Q: An arginine in one of the target's loops, reached by both antibody chains, stands out at this site. The target is a DNA-binding protein from Nocardioidaceae, possibly just one domain of it, and the binder is an antibody Fv.

Target: MDERSNLDRLMTVEEVAKYLCVPVNTLYQWRHKGTGPTAFRVGRYLRYDPSDVRSWLRDNSGTGHGVH

Starting design: VH: QVQLPESGPRLVKPSETLSLTCSVSGESINNDFNNWTWIRQHPGKGLEWIGNINQSGQTDYSPSLKTRLTISIDTSKNQFYLRLNSATAADTAVYYCARMSEVLTAGGELGLVLDVWGQGTTVTVSS VL: DIVMTQSPLSLPVTPGEPASISCRSSQSLLRSDGNSVLDWYLQKPGQSPQLLIYLASNRFSGVPDRFSGSGSGTYFTLKISRVEAEDVGVYYCMQNLEAPDTFGQGTKVEIK

Backbone model:
């Protein structure tokens, strides 16, 4: 029996704003500057891949993977 | 200076396919910040939205035209296309292509607006 | 489909005087951020439409400050504080909150 992994559900801009504790307008400004988590335009909607949000947060937290 | 000239046959016979090309210059059509739009205007009438397409080929169509309508994109040619099957006299109109782009307000609110329009091309459907 | 209804459909004006155009939507245009997704376009004689106002009240780049938009939800107004000769043409309101995108019937502004 083949088991298909489901694709992660894309996040809305409101969901990412809640997750990162920032205003929605901050996400729009980051997208304009190219500095926030990667966003995708799906029709009239802006969407985020949860893995991109988590990766962006890790890279920008200052607690990235250290070298031992 | 983004420009969106429309081209294609100006006369189409009834039952034939109406086909138009929008050639985008001054910007790559392969970007995530825009939708690419077809709009038409019947003689002496207002504006009617036909549909949108994005750089990955995702479309959104007017329900009244959907069964006859195909919008497609070729990012390598920097063009997008309108195809409307089974044309009738009711399809006689000026056809516009337009860019639907993101803009921010001073307060950082996001708008999605038709900020660049082609000059329009008149298509007549007649015997 | 969201129906957009403009009033008046014809508006003769005298240069230097104010003008006002209304637009009603058949359902709310409010987005979750509190903005109304209502834009205004002008089509001058023989030209393609051009954007004037977006998100109900924001002037697009290069639009003169004599143009202003107001309203929220289902009722919107475009005002021209002092009409100039180059302001003649057909004004359209438009919503793209949800597909299909829809325009009002247009308001023809002309010099009387």
């Amino acid at each position: 029996m083949d088991e298909r992994s489901n694709l992660d559900r894309l996040m809305t801009v409101e969901e990412v704003a809640k997750y990162l504790c920032v205003p929605v307008n901050t996400l729009y400004q980051w997208r304009h500057k190219g500095t926030g988590p990667t966003a995708f335009r799906v029709g009239r909607y802006l969407r985020y891949d949860p893995s991109d949000v988590r990766s962006w947060l890790r890279d920008n937290s200052g607690t990235g993977h250290g070298v031992h | 200076q983004v420009q969106l000239p429309e081209s294609g046959p100006r006369l189409v016979k009834p039952s034939e396919t109406l086909s138009l090309t929008c050639s985008v210059s001054g910007e790559s059509i392969n970007n995530d910040f825009n939708n690419w739009t077809w709009i038409r205007q019947h003689p002496g009438k207002g504006l009617e939205w036909i549909g949108n397409i994005n750089q990955s080929g995702q479309t959104d169509y007017s329900p009244s035209l959907k069964t006859r309508l195909t919008i497609s994109i070729d990012t390598s040619k920097n063009q997008f296309y309108l195809r409307l099957n089974s044309a009738t006299a009711a399809d006689t109109a000026v056809y516009y292509c337009a860019r639907m782009s993101e803009v921010l307000t001073a307060g950082g609110e996001l708008g999605l607006v038709l900020d660049v329009w082609g000059q329009g091309t008149t298509v007549t459907v007649s015997s | 489909d969201i129906v957009m209804t403009q009033s008046p459909l014809s508006l003769p004006v005298t240069p230097g005087e104010p003008a006002s155009i209304s637009c009603r939507s058949s359902q709310s245009l409010l987005r979750s951020d509190g903005n109304s997704v209502l834009d205004w376009y002008l089509q001058k004689p023989g030209q393609s439409p051009q954007l004037l106002i977006y998100l109900a009240s924001n002037r697009f780049s290069g639009v003169p400050d004599r143009f202003s938009g107001s309203g929220s939800g289902t009722y919107f107004t475009l005002k021209i504080s002092r009409v100039e000769a180059e302001d003649v043409g057909v004004y359209y309101c438009m919503q793209n909150l949800e597909a299909p995108d829809t325009f009002g019937q247009g308001t023809k502004v002309e010099i009387k």

What holds the two together?

A: That residue is Arg44, numbering sequentially along each chain rather than by an antibody scheme. It forms salt bridges with VH Asp60 and VL Asp101. The target's Arg31 pairs with VH Asp32 and VH Glu102, and that glutamate also reaches target Arg41. Leucines in CDR-H3 rest against the target's Tyr28, His32, Arg41 and Arg44. Every structure and outcome here is computed, not measured in an assay.

Q: Would swapping the starting design for the VL N96D variant improve binding?

A: No, the predicted change is lateral. In CDR-L3, a backbone hydrogen bond to target Arg44 gives way to a salt bridge. That arginine already has acidic partners, so another may add little. The start remains the working design.

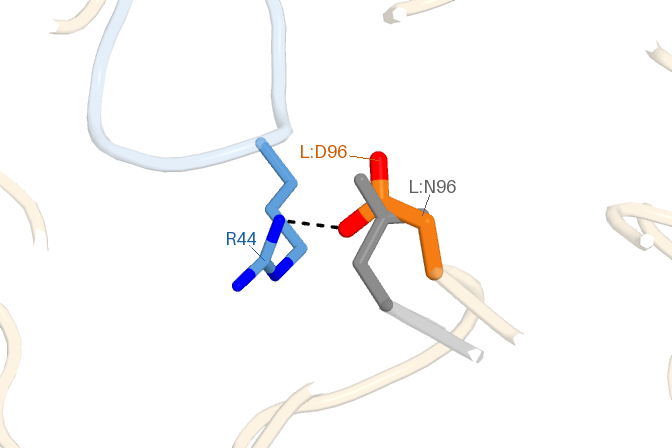
VL N96D beside target Arg44, with the old side chain gray, the new one orange and the target blue. Here and below, any dashes link polar atoms that lie close in one sampled model; the description keeps to bonds found in a majority of the models.

Q: If VH N35P is adopted, is it worth keeping?

A: No, predicted binding declines. Asn35 in CDR-H1 hydrogen-bonds to the backbone of target Gly43, while the proline design has no reliable placement on the target. Proline restricts the backbone and lacks an amide hydrogen, so it may distort this part of VH.

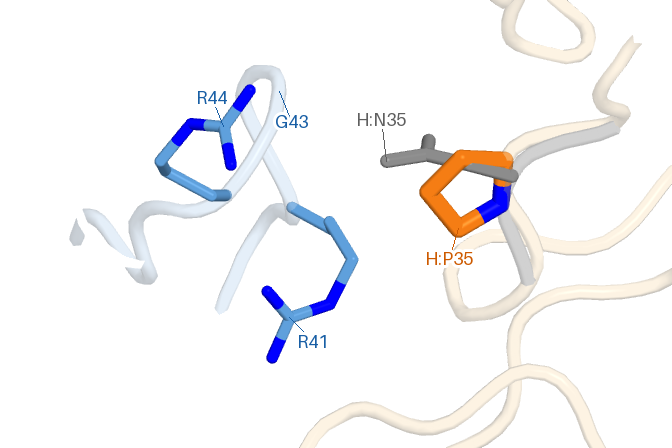
VH N35P laid onto the earlier design's pose, with target Arg41, Gly43 and Arg44.

Q: Should VH L110K be considered a downgrade from the working design?

A: Yes, a predicted downgrade. Leu110 in CDR-H3 lies against target Tyr28. With lysine the docking is too uncertain to read, but a positive charge plausibly sits badly near the target's arginines.

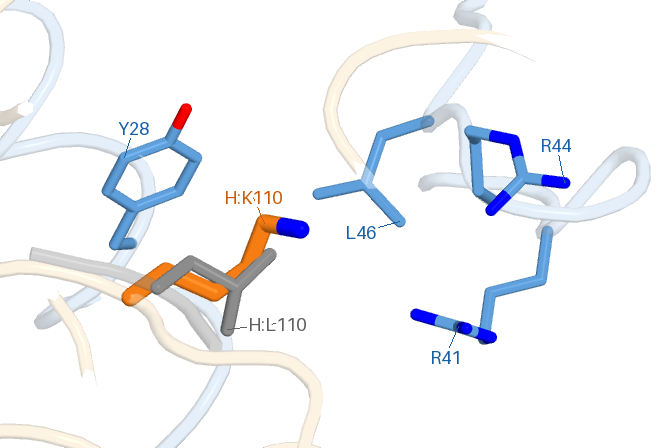
VH L110K with target Tyr28, Arg41, Arg44 and Leu46.

Q: After the VH E102D substitution, does binding go down?

A: Yes, it is computed to go down. Glu102 in CDR-H3 bridges target Arg31 and Arg41, and the aspartate design finds no dependable pose. The charge is the same but the side chain is a carbon shorter, which suggests that reach matters.

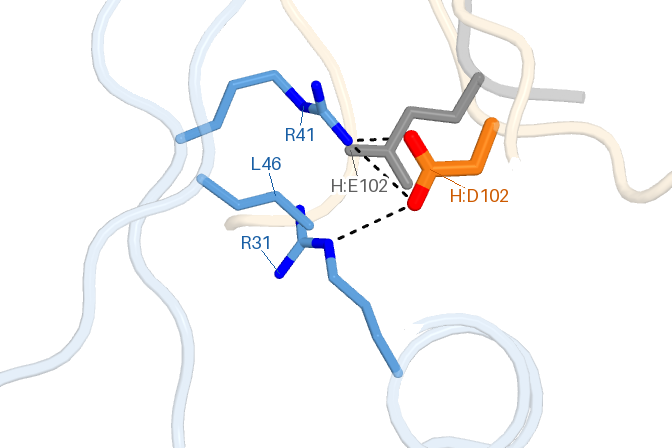
VH E102D with target Arg31, Arg41 and Leu46.

Q: Should I worry about combining VH N35S with VH E102K?

A: Yes, binding is predicted to worsen sharply, and no trustworthy complex emerges. The substitutions replace both the asparagine that bonds to target Gly43 and the glutamate that pairs with target Arg31 and Arg41. Repulsion between lysine and those arginines is plausible, though this design cannot separate the two changes.

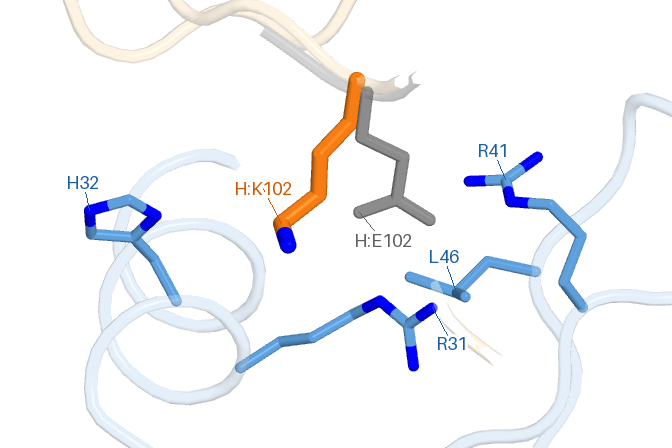
VH E102K laid onto the earlier design's pose, with target Arg31, His32 and Arg41.

Q: Would switching to VH D32Q with VH N35D be an improvement?

A: No, the prediction is about level. VH Gln32 keeps a backbone hydrogen bond to target Arg31 but gives up the salt bridge, along with contacts to target Phe40 and Arg41. VH Asp35 only grazes target Arg41 and Gly43, and VL Asn96 loses its bond to target Arg44. The contacts don't explain why these losses cost so little.

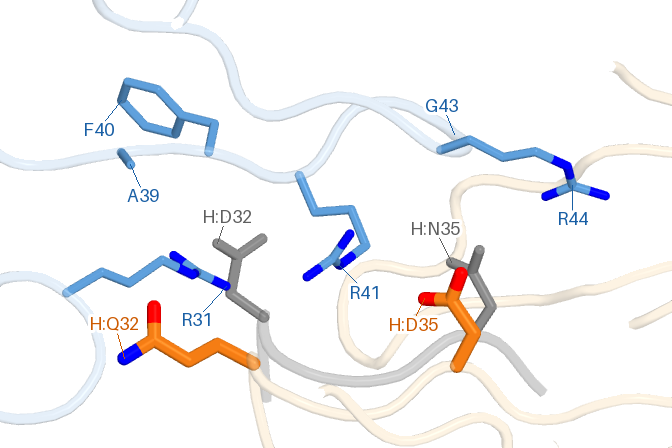
VH D32Q and N35D with target Arg31, Phe40, Arg41 and Gly43.

Q: Is VH L110D worth adopting for binding purposes?

A: Not especially; modelled binding barely changes. Aspartate still lies against target Tyr28 and adds a salt bridge to target Arg41. That attraction may just offset the loss of leucine's hydrophobic surface. The working design is still the original.

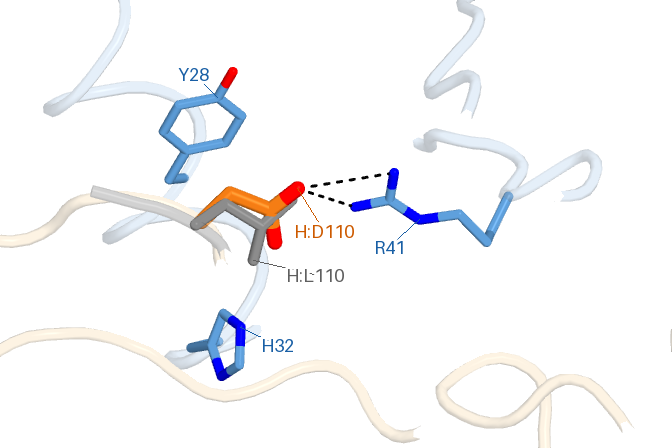
VH L110D with target Tyr28, His32 and Arg41.

Q: Does VH D60E with VH V103I count as a downgrade?

A: No, it is a predicted upgrade. In CDR-H2, the longer Glu60 keeps the salt bridge to target Arg44, adds a hydrogen bond to its backbone and packs against target Gly43. In CDR-H3, Ile103 brushes target His32, where valine has no steady contact. VH Glu102 also shifts its packing from target Arg41 to Arg31 and His32. Glutamate's extra reach may help, but neither substitution is tested alone. Both enter the working design.

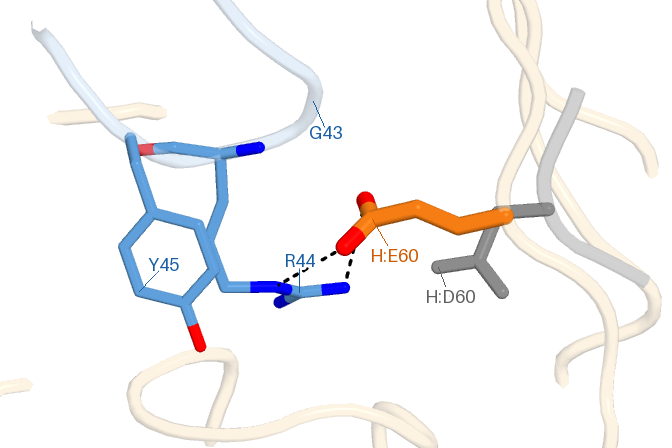
VH D60E with target Gly43, Arg44 and Tyr45.

Q: Does binding drop after VL N96Q?

A: No, it is expected to stay level. Glutamine makes the same backbone hydrogen bond to target Arg44 as asparagine, so the extra length seems to offer nothing. Asparagine stays.

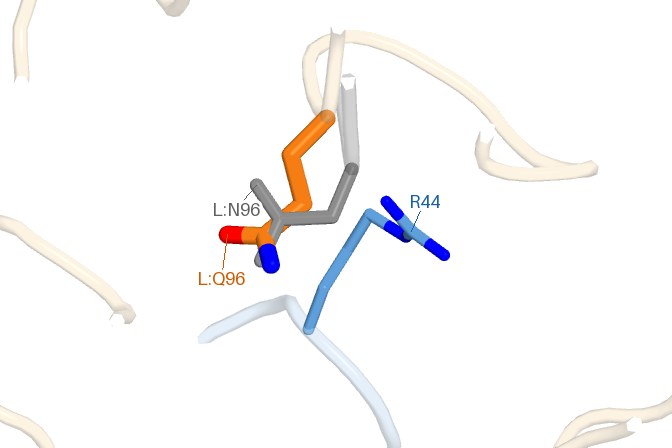
VL N96Q with target Arg44.

Q: Is VH L110M any cause for concern?

A: No, it is predicted to enhance binding. Both residues lean on target Tyr28, so the contacts alone don't account for the gain. Methionine's flexible, sulfur-containing side chain may fit the aromatic ring better than branched leucine does. It joins the working design.

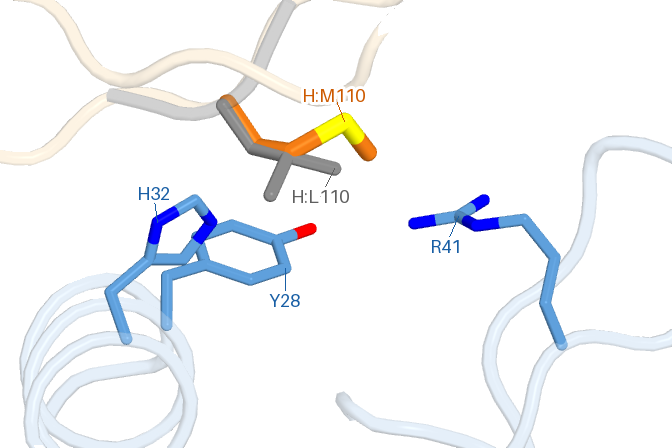
VH L110M with target Tyr28, His32 and Arg41.

Q: Would trading the working design for the VH E109S variant improve things?

A: No, the computed move is sideways. Glu109 in CDR-H3 only skims target Asn25, whereas serine hydrogen-bonds to it. Such a bond may gain little over bonding to water, and the substitution is not kept.

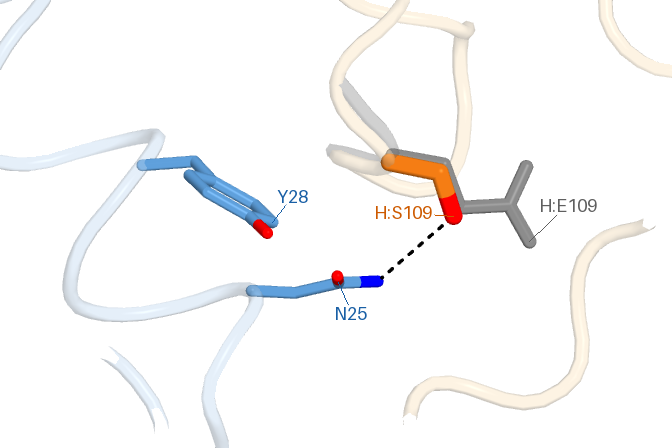
VH E109S with target Asn25 and Tyr28.

Q: If VH E102L and VL L97T go in together, are they worth keeping?

A: No, predicted binding declines steeply. VH Glu102 pairs with target Arg31 and Arg41 and hydrogen-bonds to target His32, while VL Leu97 lightly touches target Arg44. The new design cannot be placed with confidence. A leucine side chain can make none of glutamate's polar bonds, a likely cost, although the threonine's share is unknown.

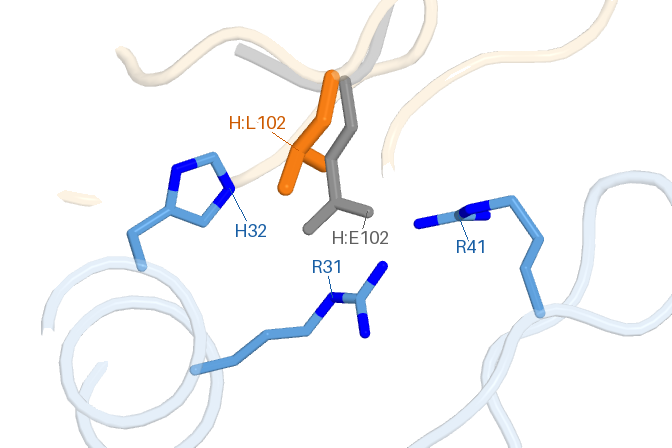
VH E102L laid onto the earlier design's pose, with target Arg31, His32 and Arg41.

Q: Is VH D32T with VL D101S a step down from the working design?

A: Yes, the prediction is a step down. VH Thr32 retains the backbone hydrogen bond to target Arg31 but loses the salt bridge and the bond to target Arg41's backbone. VL Ser101 trades a salt bridge with target Arg44 for a hydrogen bond, and VL Asn96 gains one there too. Neutral bonds apparently fail to make up for removing both acids at once.

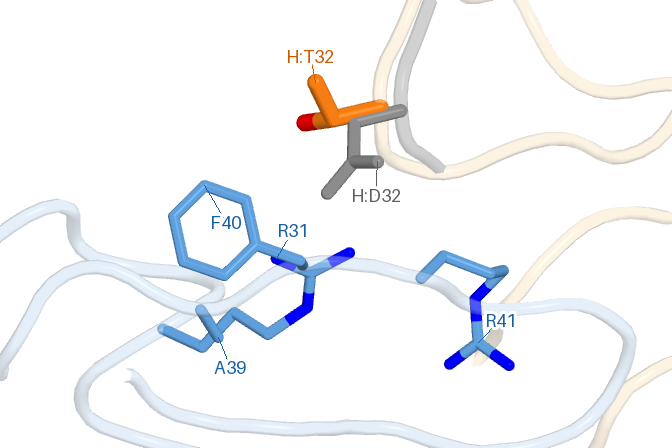
VH D32T with target Arg31, Ala39, Phe40 and Arg41.

Q: With VH M110L and VH L112E, does binding fall?

A: Yes, modelled binding falls. VH Leu110 still meets target Tyr28. VH Glu112 forms a salt bridge to target Arg41 in place of leucine's packing against Arg41 and Arg44, while VH Asn35 and Asn54 lose their bonds to the target backbone. Undoing the helpful methionine probably contributes, so the glutamate's own effect is unclear.

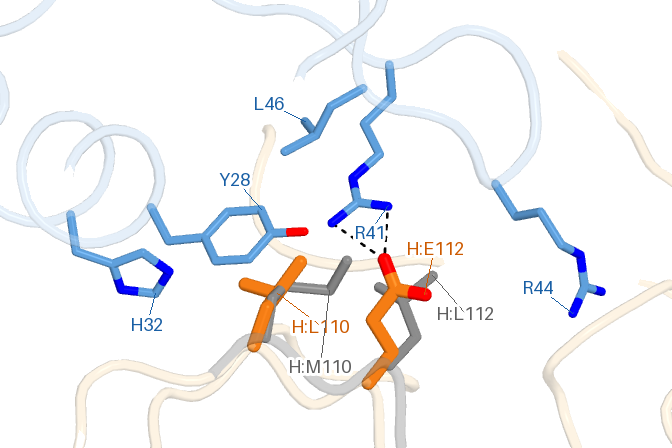
VH M110L and L112E with target Tyr28, Arg41 and Arg44.

Q: Should I be uneasy about VH L112Y?

A: Yes, binding is expected to worsen. Tyrosine rests against target Arg41 and Arg44 just as leucine does, so the contacts give no clear reason. Its ring may be too bulky for this spot, and leucine stays.

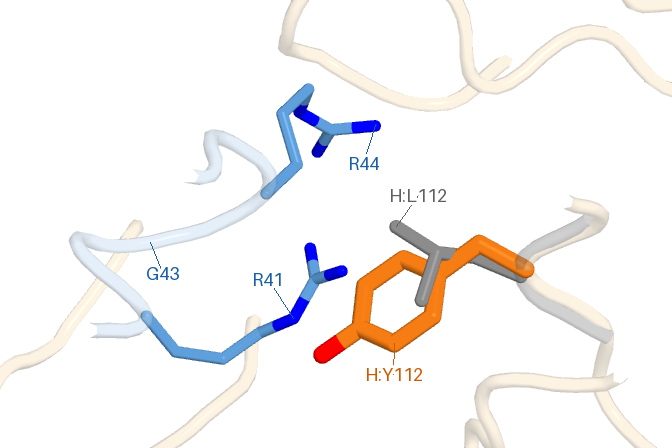
VH L112Y with target Arg41, Gly43 and Arg44.

Q: Would replacing the working design with the VH N35L variant improve binding?

A: Yes, it is a predicted improvement, and it is kept. Leucine gives up the hydrogen bond to target Gly43 and packs against target Arg44. VH Asn54 and Gln58 now bond to the Gly43 backbone, VH Asp32 gains a backbone bond to target Arg41, and VH Leu112 loses its packing against Arg41 and Arg44. The gain may come from this rearrangement as much as from leucine itself.

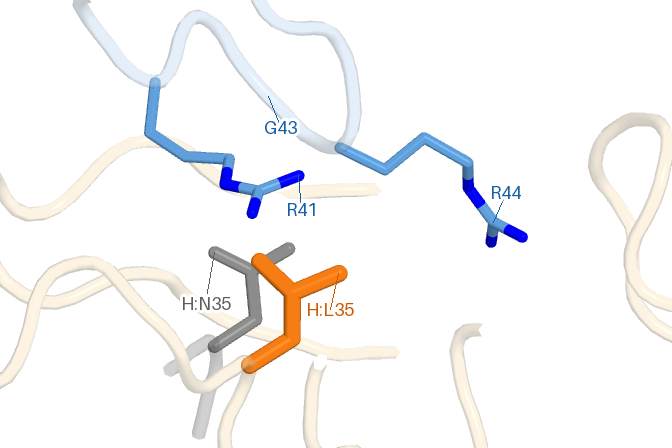
VH N35L with target Arg41, Gly43 and Arg44.

Q: Which design comes out best overall?

A: The one carrying VH N35L, D60E, V103I and L110M, with VL unchanged. It is predicted to bind far better than the start, though confidence in its modelled interface is only moderate.

Final design: VH: QVQLPESGPRLVKPSETLSLTCSVSGESINNDFNLWTWIRQHPGKGLEWIGNINQSGQTEYSPSLKTRLTISIDTSKNQFYLRLNSATAADTAVYYCARMSEILTAGGEMGLVLDVWGQGTTVTVSS VL: DIVMTQSPLSLPVTPGEPASISCRSSQSLLRSDGNSVLDWYLQKPGQSPQLLIYLASNRFSGVPDRFSGSGSGTYFTLKISRVEAEDVGVYYCMQNLEAPDTFGQGTKVEIK

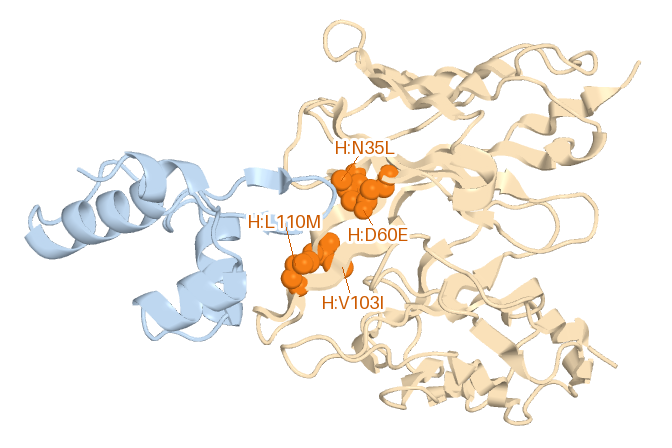
The whole final complex, with the target pale blue, the binder pale orange and side chains that differ from the start as orange spheres.

Q: What does this target want from a binder?

A: The predictions favor well-placed acids facing its arginines. The clearest case is VH Glu102, which spans target Arg31 and Arg41 and which even aspartate fails to replace. VH Asp32 also pairs with Arg31, while VH Glu60 and VL Asp101 hold target Arg44. Around these, the predictions favor nonpolar packing: VH Leu35 against Arg44 and VH Met110 against target Tyr28. VH Phe33 and Leu104 cover target His32, and VH Asn54 and Gln58 bond to the target's loop backbone, though these positions are never varied.

The predictions disfavor proline at VH 35, lysine at VH 110, tyrosine at VH 112, giving up VH Glu102, and removing VH Asp32 and VL Asp101 together. More negative charge is not automatically better, since new salt bridges from VL 96 or VH 110 leave predicted binding level. The favored design keeps its existing salt bridges and fits hydrophobic side chains beside them.